# A helical minibinder against *Agrococcus jejuensis* peptide methionine sulfoxide reductase

Target, peptide methionine sulfoxide reductase (possibly one domain of it): MHHDDLDALVDRVPLGWSRHDVDGRAWGLTRVDHAEGRSSTIEGEELGGTGRMSANVWRTASGTHLKPCEMPAEQVLAVLRALPTTD
Starting binder, a 93-residue minibinder: LKELIKKIFEKFKKLIKKFRRKNPKQKKILKSLYYAADLFLSKIESDDTTITETDYIEIFDIPITILKEQGLDEEAEELEELKKELEEVVEKA

Predicted complex (target, then binder):
């Protein structure tokens, strides 16, 4: 069982728009950072489908905090966990 | 201390709600600031021990920076004044 650190999950998403394979389906993810990377917005959509994810990420001295946008955290995390790890 | 910090974050939410009504071009980013306050209020209510008094102060600094990035300098000043209230509450404890 893998335990993924939230920072590592966010790091899988490049700044700006990028295309990813998520469990065999094409997704477009968009990452925008604010406050010099202390806040990030990640939005995702399944290309040719109806899948969606949206969340804000806040980085403070105590760690990284995920706030999903009107959806369960599992919906966001499932997409991020399906992304390939960076080499 | 917990109840005082909660009251300050409730004031934060009211300010962001006002900022959202006054600034339609920035409505989306201001909505995210509002929900950030909800996130940290819920961590306070759940007694999340990973959150410290320093974290509460830093949580103000990020939105203040974002407001300045958006050109909302007057709004950033209002949040800075509220941050001073938080600092006084933390300092007295």
């Amino acid at each position: 069982m893998h335990h993924d650190d939230l920072d590592a999950l966010v790091d899988r998403v490049p700044l700006g728009w990028s295309r990813h394979d998520v469990d065999g389906r094409a997704w477009g993810l968009t990452r925008v950072d604010h406050a010099e990377g202390r806040s990030s917005t990640i939005e995702g959509e399944e290309l040719g489908g109806t899948g969606r994810m949206s969340a804000n990420v806040w980085r403070t001295a105590s760690g990284t905090h995920l706030k999903p946008c009107e959806m369960p955290a599992e919906q966001v995390l499932a997409v991020l966990r399906a992304l390939p790890t960076t080499d | 201390l917990k109840e005082l910090i909660k009251k300050i974050f409730e004031k934060f939410k009211k300010l962001i709600k006002k900022f959202r009504r006054k600034n339609p071009k920035q409505k989306k980013i201001l909505k995210s600031l509002y929900y950030a306050a909800d996130l940290f209020l819920s961590k306070i209510e759940s007694d999340d021990t990973t959150i410290t008094e320093t974290d509460y102060i830093e949580i103000f600094d990020i939105p203040i920076t974002i407001l300045k990035e958006q050109g909302l300098d007057e709004e950033a000043e209002e949040l800075e004044e509220l941050k001073k209230e938080l600092e006084e509450v933390v300092e007295k404890a």

## The site

Enzymes of this family repair oxidized methionine. The binder met the target's strands and nearby loops with two helices, its second and third. On helix 2, Lys28 and Lys31 formed salt bridges with the target's Glu43 and Glu70. Leu33 and Ala36 lay against the target's Trp58, Tyr35 and Leu39 against its Lys67, and Phe40 and Lys43 against its His65.

On helix 3, Asp55 hydrogen-bonded to the target's Thr60 and Ser62 and to the backbone of Ala61 and Ser62. Glu58 and Glu69 reached the backbone of the target's Ala61 and Ala35. Ile62 and Ile66 covered Trp58, touching Arg38 and His34 respectively, and Thr65 sat on Ala35.

Everything below comes from computed models of the complex, judged by how favorable the interface looks; nothing was measured. Each mutant was built on the running best, which at first was the starting binder.

## p.Leu39Val

Against the target, p.Leu39Val was predicted to make for a worse binder, so the running best stayed as it was. Leu39, on helix 2, had rested on the target's Lys67. With valine there, the model gave no dependable placement for the residue, so its new contacts cannot be read. Valine's smaller side chain probably covered the lysine less well.

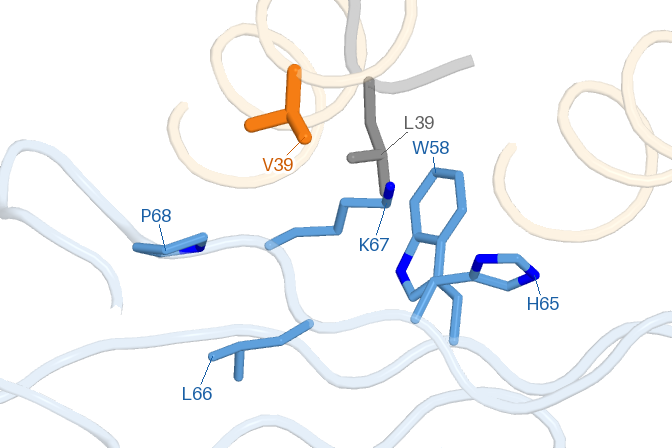
Close-up of p.Leu39Val, with the old side chain in gray, the new one in orange and the target's Trp58, His65, Leu66, Lys67 and Pro68 in blue. Each close-up shows one of several predicted models, with close polar atoms joined by dashes; the text follows the consensus of the predictions, so the two can differ.

## p.Ser32Asn, p.Asp38Glu, p.Glu58Asp and p.Gln70Phe

After p.Ser32Asn, p.Asp38Glu, p.Glu58Asp and p.Gln70Phe, the binder was expected to show a gain in affinity over the running best, and all four substitutions were carried forward. On helix 2, Ser32 had only grazed the target's Asn56 and Trp58; Asn32 hydrogen-bonded to Asn56 and lay against it. Glu38 came near the target's Lys67, which Asp38 had not steadily touched.

On helix 3, Asp58 kept the contacts of Glu58: Thr60 and the backbone of Ala61. Phe70 settled on the target's His34, where Gln70 had made no steady contact, while Ile29 let go of that histidine. The new polar and aromatic contacts may have helped, but the four arrived together and none can be credited alone.

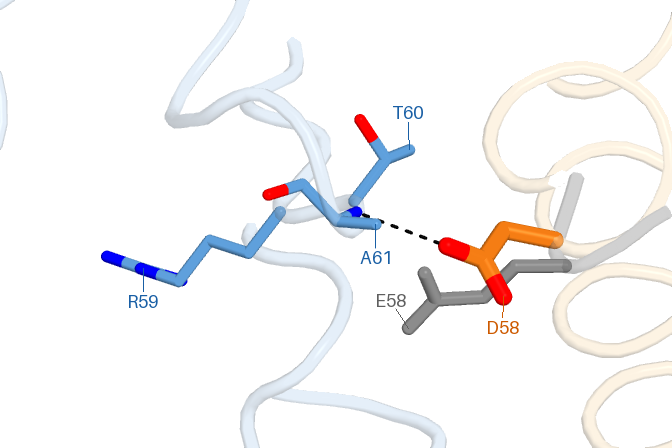
Close-up of p.Glu58Asp, with the target's Arg59, Thr60 and Ala61.

## p.Glu69Ala

Due to p.Glu69Ala, the interaction was predicted to be severely undermined, and the running best was kept. Glu69, on helix 3, had used its side chain to hydrogen-bond to the backbone of the target's Ala35. The mutant's contacts could not be read reliably, but alanine has no polar group with which to replace that bond, which is the likeliest reason for the large loss.

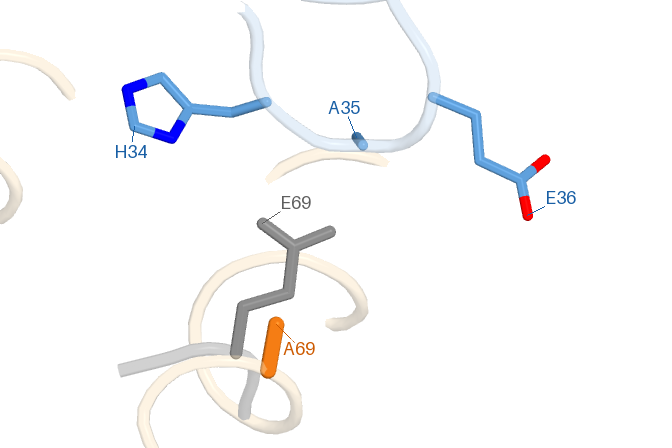
Close-up of p.Glu69Ala, with the target's His34, Ala35 and Glu36.

## p.Leu39Tyr

For the mutant p.Leu39Tyr, the predicted affinity was a loss, and Leu39 stayed. The tyrosine still covered the target's Lys67 and added His65, while the binder's Phe40 and Pro63 newly touched Trp58. Against that, Ile66 lost its contact with Trp58. A larger side chain thus gained surface without a predicted benefit; perhaps its bulk disturbed the neighboring packing.

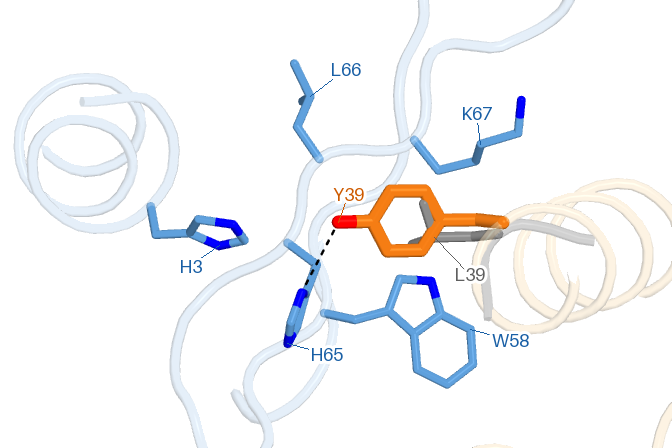
Close-up of p.Leu39Tyr, with the target's His3, Trp58, His65, Leu66 and Lys67.

## p.Asp55Tyr

The binder carrying p.Asp55Tyr was predicted to underperform the running best in binding the target, so the substitution was dropped. Asp55, near the start of helix 3, had hydrogen-bonded to the target's Thr60 and Ser62 and to the backbone of Ala61 and Ser62. Tyr55 still lay against Thr60 and Ser62 but made none of those bonds.

Leu39 picked up Trp58 and His65, while Phe40 lost His65, Thr54 lost Ala61 and Asp58 lost its packing on Thr60. The likely cause is the exchange of a small, charged acceptor for a bulky ring in a polar loop.

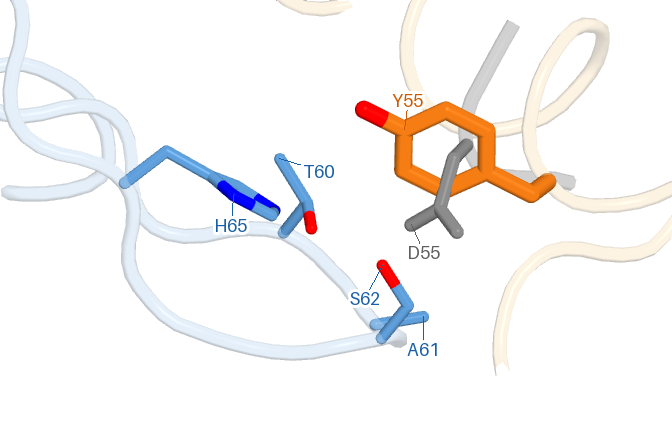
Close-up of p.Asp55Tyr, with the target's Thr60, Ala61, Ser62 and His65.

## p.Thr54Gln

With p.Thr54Gln in place, the binder was predicted to bind the target far more readily, and the substitution joined the running best. Residue 54, on helix 3, lay against the target's Ala61 both before and after. The one new contact was elsewhere: Lys43 of the binder hydrogen-bonded to the target's His65. Glutamine's longer side chain may cover Ala61 more fully, but the listed contacts do not really explain so large a gain.

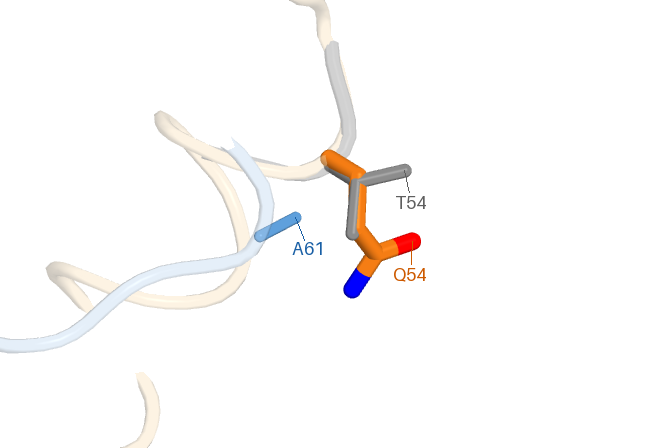
Close-up of p.Thr54Gln, with the target's Ala61.

## p.Asn32Phe, p.Tyr35Asp, p.Ile66Thr and p.Val89Ala

Against the target, p.Asn32Phe, p.Tyr35Asp, p.Ile66Thr and p.Val89Ala together were predicted to make for a far worse binder, and none was kept. Phe32 spread over the target's His34, Ser39, Ser40, Thr41, Asn56 and Trp58, but gave up Asn32's hydrogen bond to Asn56. Tyr35 had packed on Lys67 and Glu70 and hydrogen-bonded to Glu70; Asp35 only skimmed Asn56 and Lys67.

On helix 3, Thr66 kept His34 but lost Trp58, perhaps because threonine is smaller and more polar than isoleucine. Position 89, on helix 4, did not steadily touch the target in either form. The mutant does not show which substitution did the damage.

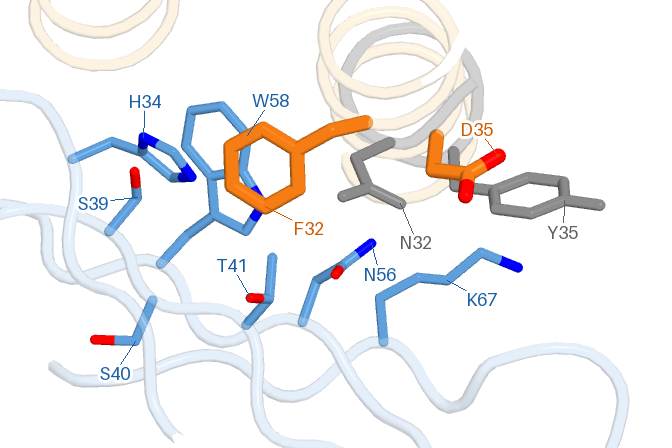
Close-up of p.Asn32Phe and p.Tyr35Asp, with the target's His34, Ser39, Ser40, Thr41, Asn56, Trp58 and Lys67.

## p.Ala36Met, p.Leu39Gln, p.Gln54Asn and p.Ile59Val

After p.Ala36Met, p.Leu39Gln, p.Gln54Asn and p.Ile59Val, the binder was expected to show a large loss in affinity relative to the running best, which stood unchanged. Met36 still packed on the target's Trp58. Gln39 stayed on Lys67 and gained a hydrogen bond to the backbone of Leu66.

On helix 3, the shorter Asn54 only skimmed Ala61, and Val59 slipped from Trp58 to a slight touch on Thr60. Ile66 also lost Trp58, and Lys43 lost its hydrogen bond to His65. Smaller side chains at 54 and 59 may have thinned the packing, though the four effects cannot be separated.

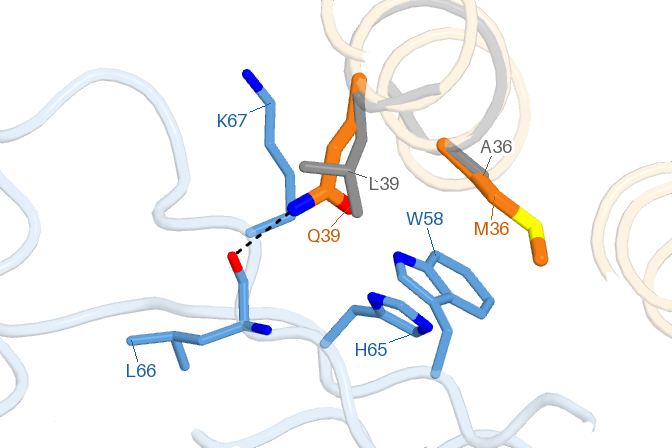
Close-up of p.Leu39Gln and p.Ala36Met, with the target's Trp58, His65, Leu66 and Lys67.

## p.Tyr35Asp

Due to p.Tyr35Asp, the interaction was predicted to be reinforced, and Asp35 entered the running best. Tyr35, on helix 2, had touched the target's Lys67 and Glu70 and hydrogen-bonded to Glu70. Asp35 kept only Lys67, while Asn32 gained a hydrogen bond to Thr41 and Asp55 gained packing on Ala61.

An acid beside a lysine is a favorable pairing of charges, which may be the reason. The same substitution had been part of the failed set with p.Asn32Phe, built on the same running best, so that loss probably arose from its companions or from the combination.

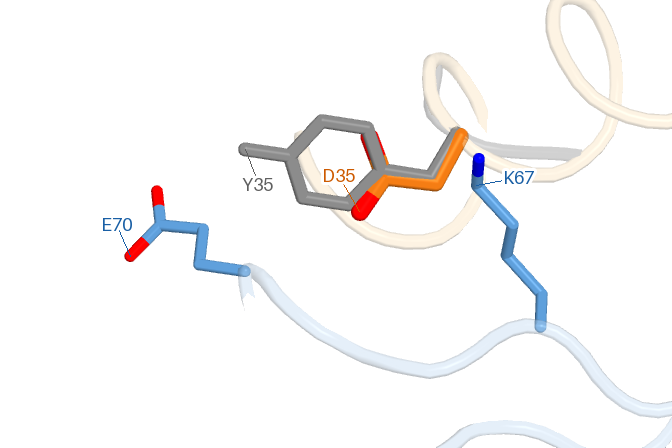
Close-up of p.Tyr35Asp, with the target's Lys67 and Glu70.

## p.Leu39Tyr, on the Asp35 background

For the mutant p.Leu39Tyr, now tried alongside Asp35, the predicted affinity was a large loss, and Leu39 again stayed. Tyr39 packed on the target's Met1, His65 and Lys67 and hydrogen-bonded to the backbone of Met1, and Thr65 of the binder hydrogen-bonded to Arg38. In exchange, Asp35 lost Lys67, Lys43 lost His65 and Asp55 lost its packing on Thr60. As before, the larger ring may have cost more in its neighbors' contacts than it brought.

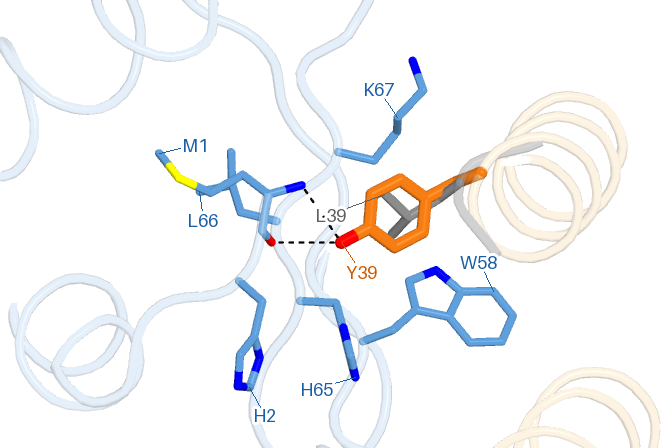
Close-up of p.Leu39Tyr on the later background, with the target's Met1, His2, Trp58, His65, Leu66 and Lys67.

## p.Asp55Thr

The binder carrying p.Asp55Thr was predicted to underperform the running best in binding the target, and Asp55 was retained. Thr55 still packed on the target's Thr60 and Ser62 and hydrogen-bonded to Ser62 and its backbone. It lost the bonds to Thr60 and to the backbone of Ala61, and Ile59 moved from Trp58 to Thr60. Threonine is polar but uncharged, and probably a weaker partner for this loop than aspartate.

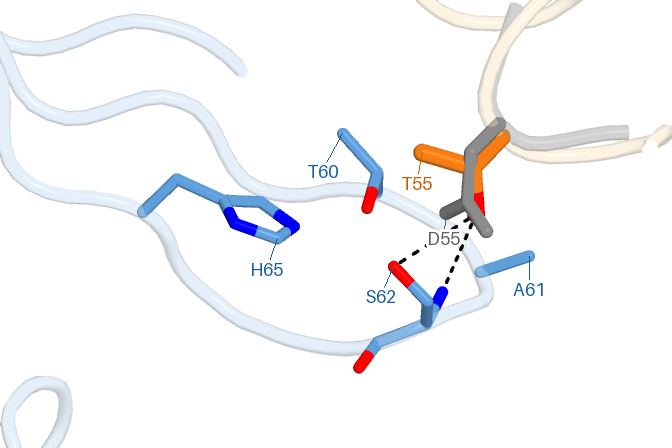
Close-up of p.Asp55Thr, with the target's Thr60, Ala61, Ser62 and His65.

## p.Leu33Trp, p.Asp55Gln, p.Ile62Asp and p.Thr65Tyr

With p.Leu33Trp, p.Asp55Gln, p.Ile62Asp and p.Thr65Tyr in place, the binder was predicted to bind the target far less readily, and all four were discarded. Before, Leu33 had packed on the target's Trp58, Ile62 on Arg38 and Trp58, and Thr65 on Ala35, with Asp55 bonded to the Thr60 to Ser62 loop.

The model offered no trustworthy arrangement of the new side chains. Placing a charge at 62, against a tryptophan, is one plausible fault, but the set does not isolate it.

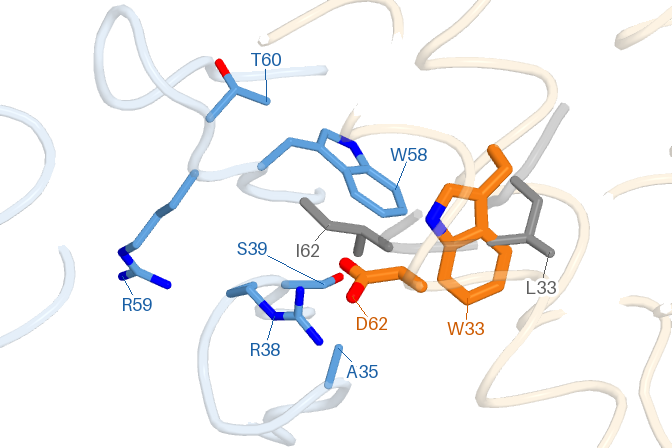
Close-up of p.Ile62Asp and p.Leu33Trp, with the mutant laid onto the earlier design's pose and the target's Ala35, Arg38, Ser39, Trp58, Arg59 and Thr60 drawn.

## p.Asp58His

Against the target, p.Asp58His was predicted to make for a worse binder, and Asp58 remained. His58 kept the packing on the target's Thr60 and the hydrogen bond to the backbone of Ala61, and also packed on Ala61. Asn32, over on helix 2, lost its bond to Thr41. The contacts at 58 itself do not explain the loss; the bulkier ring may simply suit the spot less well than a small acid.

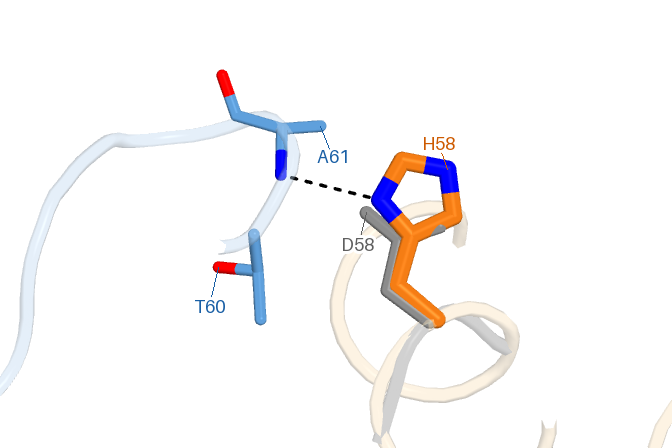
Close-up of p.Asp58His, with the target's Thr60 and Ala61.

## p.Phe60Leu

After p.Phe60Leu, the binder was expected to show near parity in affinity with the running best, which was left as it was. Residue 60, on helix 3, had no steady contact with the target in either form, which fits the small effect. Around it, Asp61 gained a salt bridge with the target's Arg38, while Asn32 lost Thr41 and Asp55 lost Ala61.

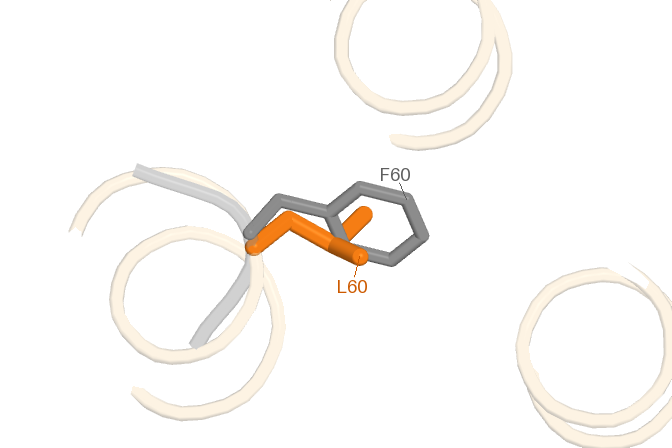
Close-up of p.Phe60Leu, where no target residue lies close enough to be drawn.

## p.Leu39Tyr, p.Ile64Thr, p.Ile66Thr and p.Phe70Asn

Due to p.Leu39Tyr, p.Ile64Thr, p.Ile66Thr and p.Phe70Asn, the interaction was predicted to be severely undermined, and none was adopted. Tyr39 again made many contacts, with the target's Met1, Trp58, His65 and Lys67. Thr66 kept His34 but not Trp58, Asn70 lost His34 altogether, and residue 64 had no steady contact before or after.

Thr65 gained a hydrogen bond to Arg38, but Lys31 lost its salt bridge with Glu70, Leu33 lost Trp58 and Lys43 lost His65. Replacing greasy or aromatic side chains with polar ones probably weakened the packing, though no one substitution can be blamed.

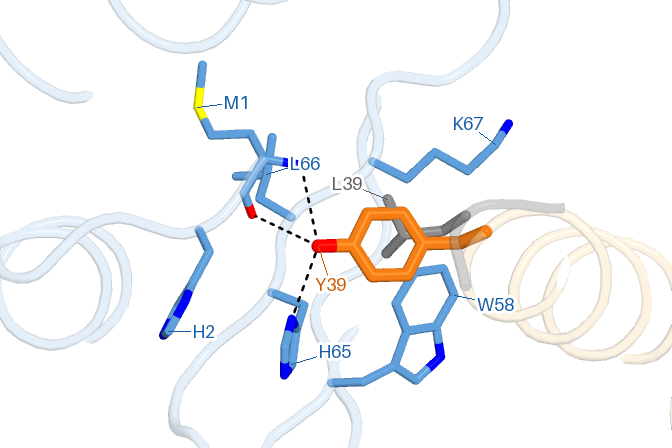
Close-up of p.Leu39Tyr in this mutant, with the target's Met1, His2, Trp58, His65, Leu66 and Lys67.

## p.Asp58Pro

For the mutant p.Asp58Pro, the predicted affinity was a large loss, and Asp58 stayed. Pro58 merely brushed the target's Thr60 and Ala61, and the hydrogen bond to the backbone of Ala61 was gone, as expected of a side chain with no polar group. Phe40 gained Trp58 and Thr60, and the backbone of the binder's Thr50 hydrogen-bonded to Ser62. Asn32 lost Thr41, Asp55 lost Ala61 and Ile59 lost Trp58.

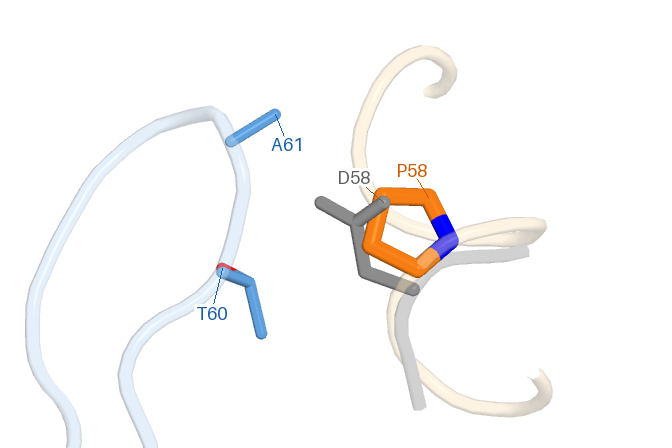
Close-up of p.Asp58Pro, with the target's Thr60 and Ala61.

## p.Ile29Val, p.Asp35Gln, p.Asp55Met and p.Ile62Phe

The binder carrying p.Ile29Val, p.Asp35Gln, p.Asp55Met and p.Ile62Phe was predicted to fall far short of the running best in binding the target, so all four were set aside. Ile29 had only skimmed the target's His34, whereas Asp35, Asp55 and Ile62 held Lys67, the Thr60 to Ser62 loop, and Arg38 with Trp58. None of the replacements could be placed reliably. Losing the negative charges at 35 and 55 may have contributed, but the combination hides each share.

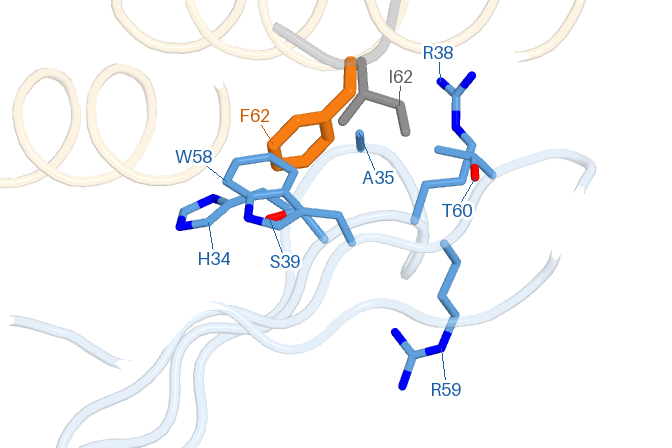
Close-up of p.Ile62Phe, with the mutant laid onto the earlier design's pose and the target's His34, Ala35, Arg38, Ser39, Trp58, Arg59 and Thr60 drawn.

## p.Thr65Ala

With p.Thr65Ala in place, the binder was predicted to bind the target about as before, and the running best kept Thr65. Ala65 only grazed the target's Ala35 and Arg38, where Thr65 had packed on Ala35. Glu69 gained a hydrogen bond to His34, while Asn32 lost Thr41 and Asp55 lost Ala61. Thr65's contact was probably minor, since a smaller side chain cost so little.

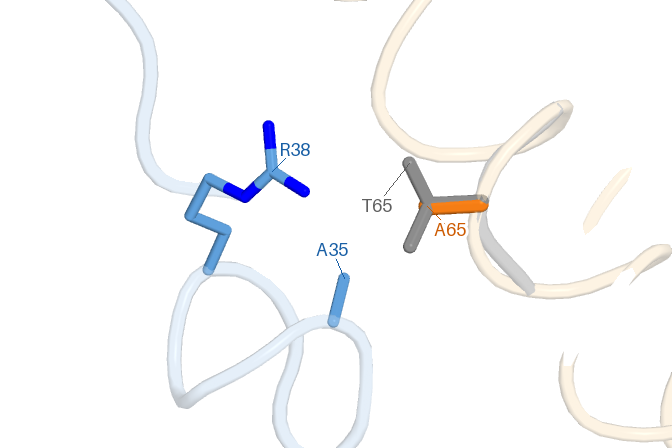
Close-up of p.Thr65Ala, with the target's Ala35 and Arg38.

## The best design

The overall best was the mutant that brought in p.Tyr35Asp. Relative to the start it carries p.Ser32Asn, p.Tyr35Asp, p.Asp38Glu, p.Thr54Gln, p.Glu58Asp and p.Gln70Phe, and it was predicted to bind far better.

Final binder: LKELIKKIFEKFKKLIKKFRRKNPKQKKILKNLYDAAELFLSKIESDDTTITEQDYIDIFDIPITILKEFGLDEEAEELEELKKELEEVVEKA

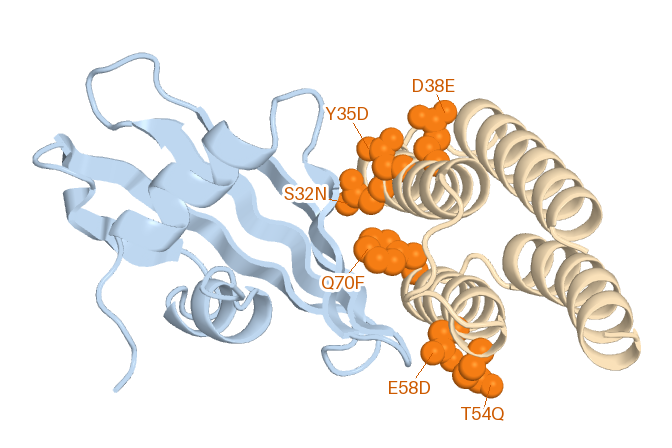
The whole final complex, with the target in pale blue, the binder in pale orange and the side chains that differ from the start as orange spheres.

## What this target wants from a binder

The predictions favor acids on helix 3 facing the target's loops. Aspartate at 55 was preferred to tyrosine and threonine, and aspartate at 58 to histidine and proline. Glutamate at 69 mattered greatly when replaced by alanine.

They also favor a greasy patch over the target's Trp58, built from Leu33, Ala36, Ile59, Ile62 and Ile66. Changes there always came in groups and always fared far worse, so the patch looks important, but no single member has been proven so. Leucine at 39 was preferred to valine and, twice, to tyrosine; glutamine there was tried only in company.

On helix 2, aspartate at 35 suits the target's Lys67. Asparagine at 32 and phenylalanine at 70 appear useful against Asn56 and His34, with the caution that they arrived together. Glutamine at 54 earned a large predicted gain by itself, for reasons the contacts leave open. Lys28 and Lys31 pair sensibly with the target's Glu43 and Glu70, but were never varied.

The predictions advise against giving up the acids at 55, 58 and 69, and against enlarging residue 39 to win more contacts, since tyrosine there touched more of the target and still scored worse. Positions 60 and 65 look more forgiving, at least toward leucine and alanine respectively.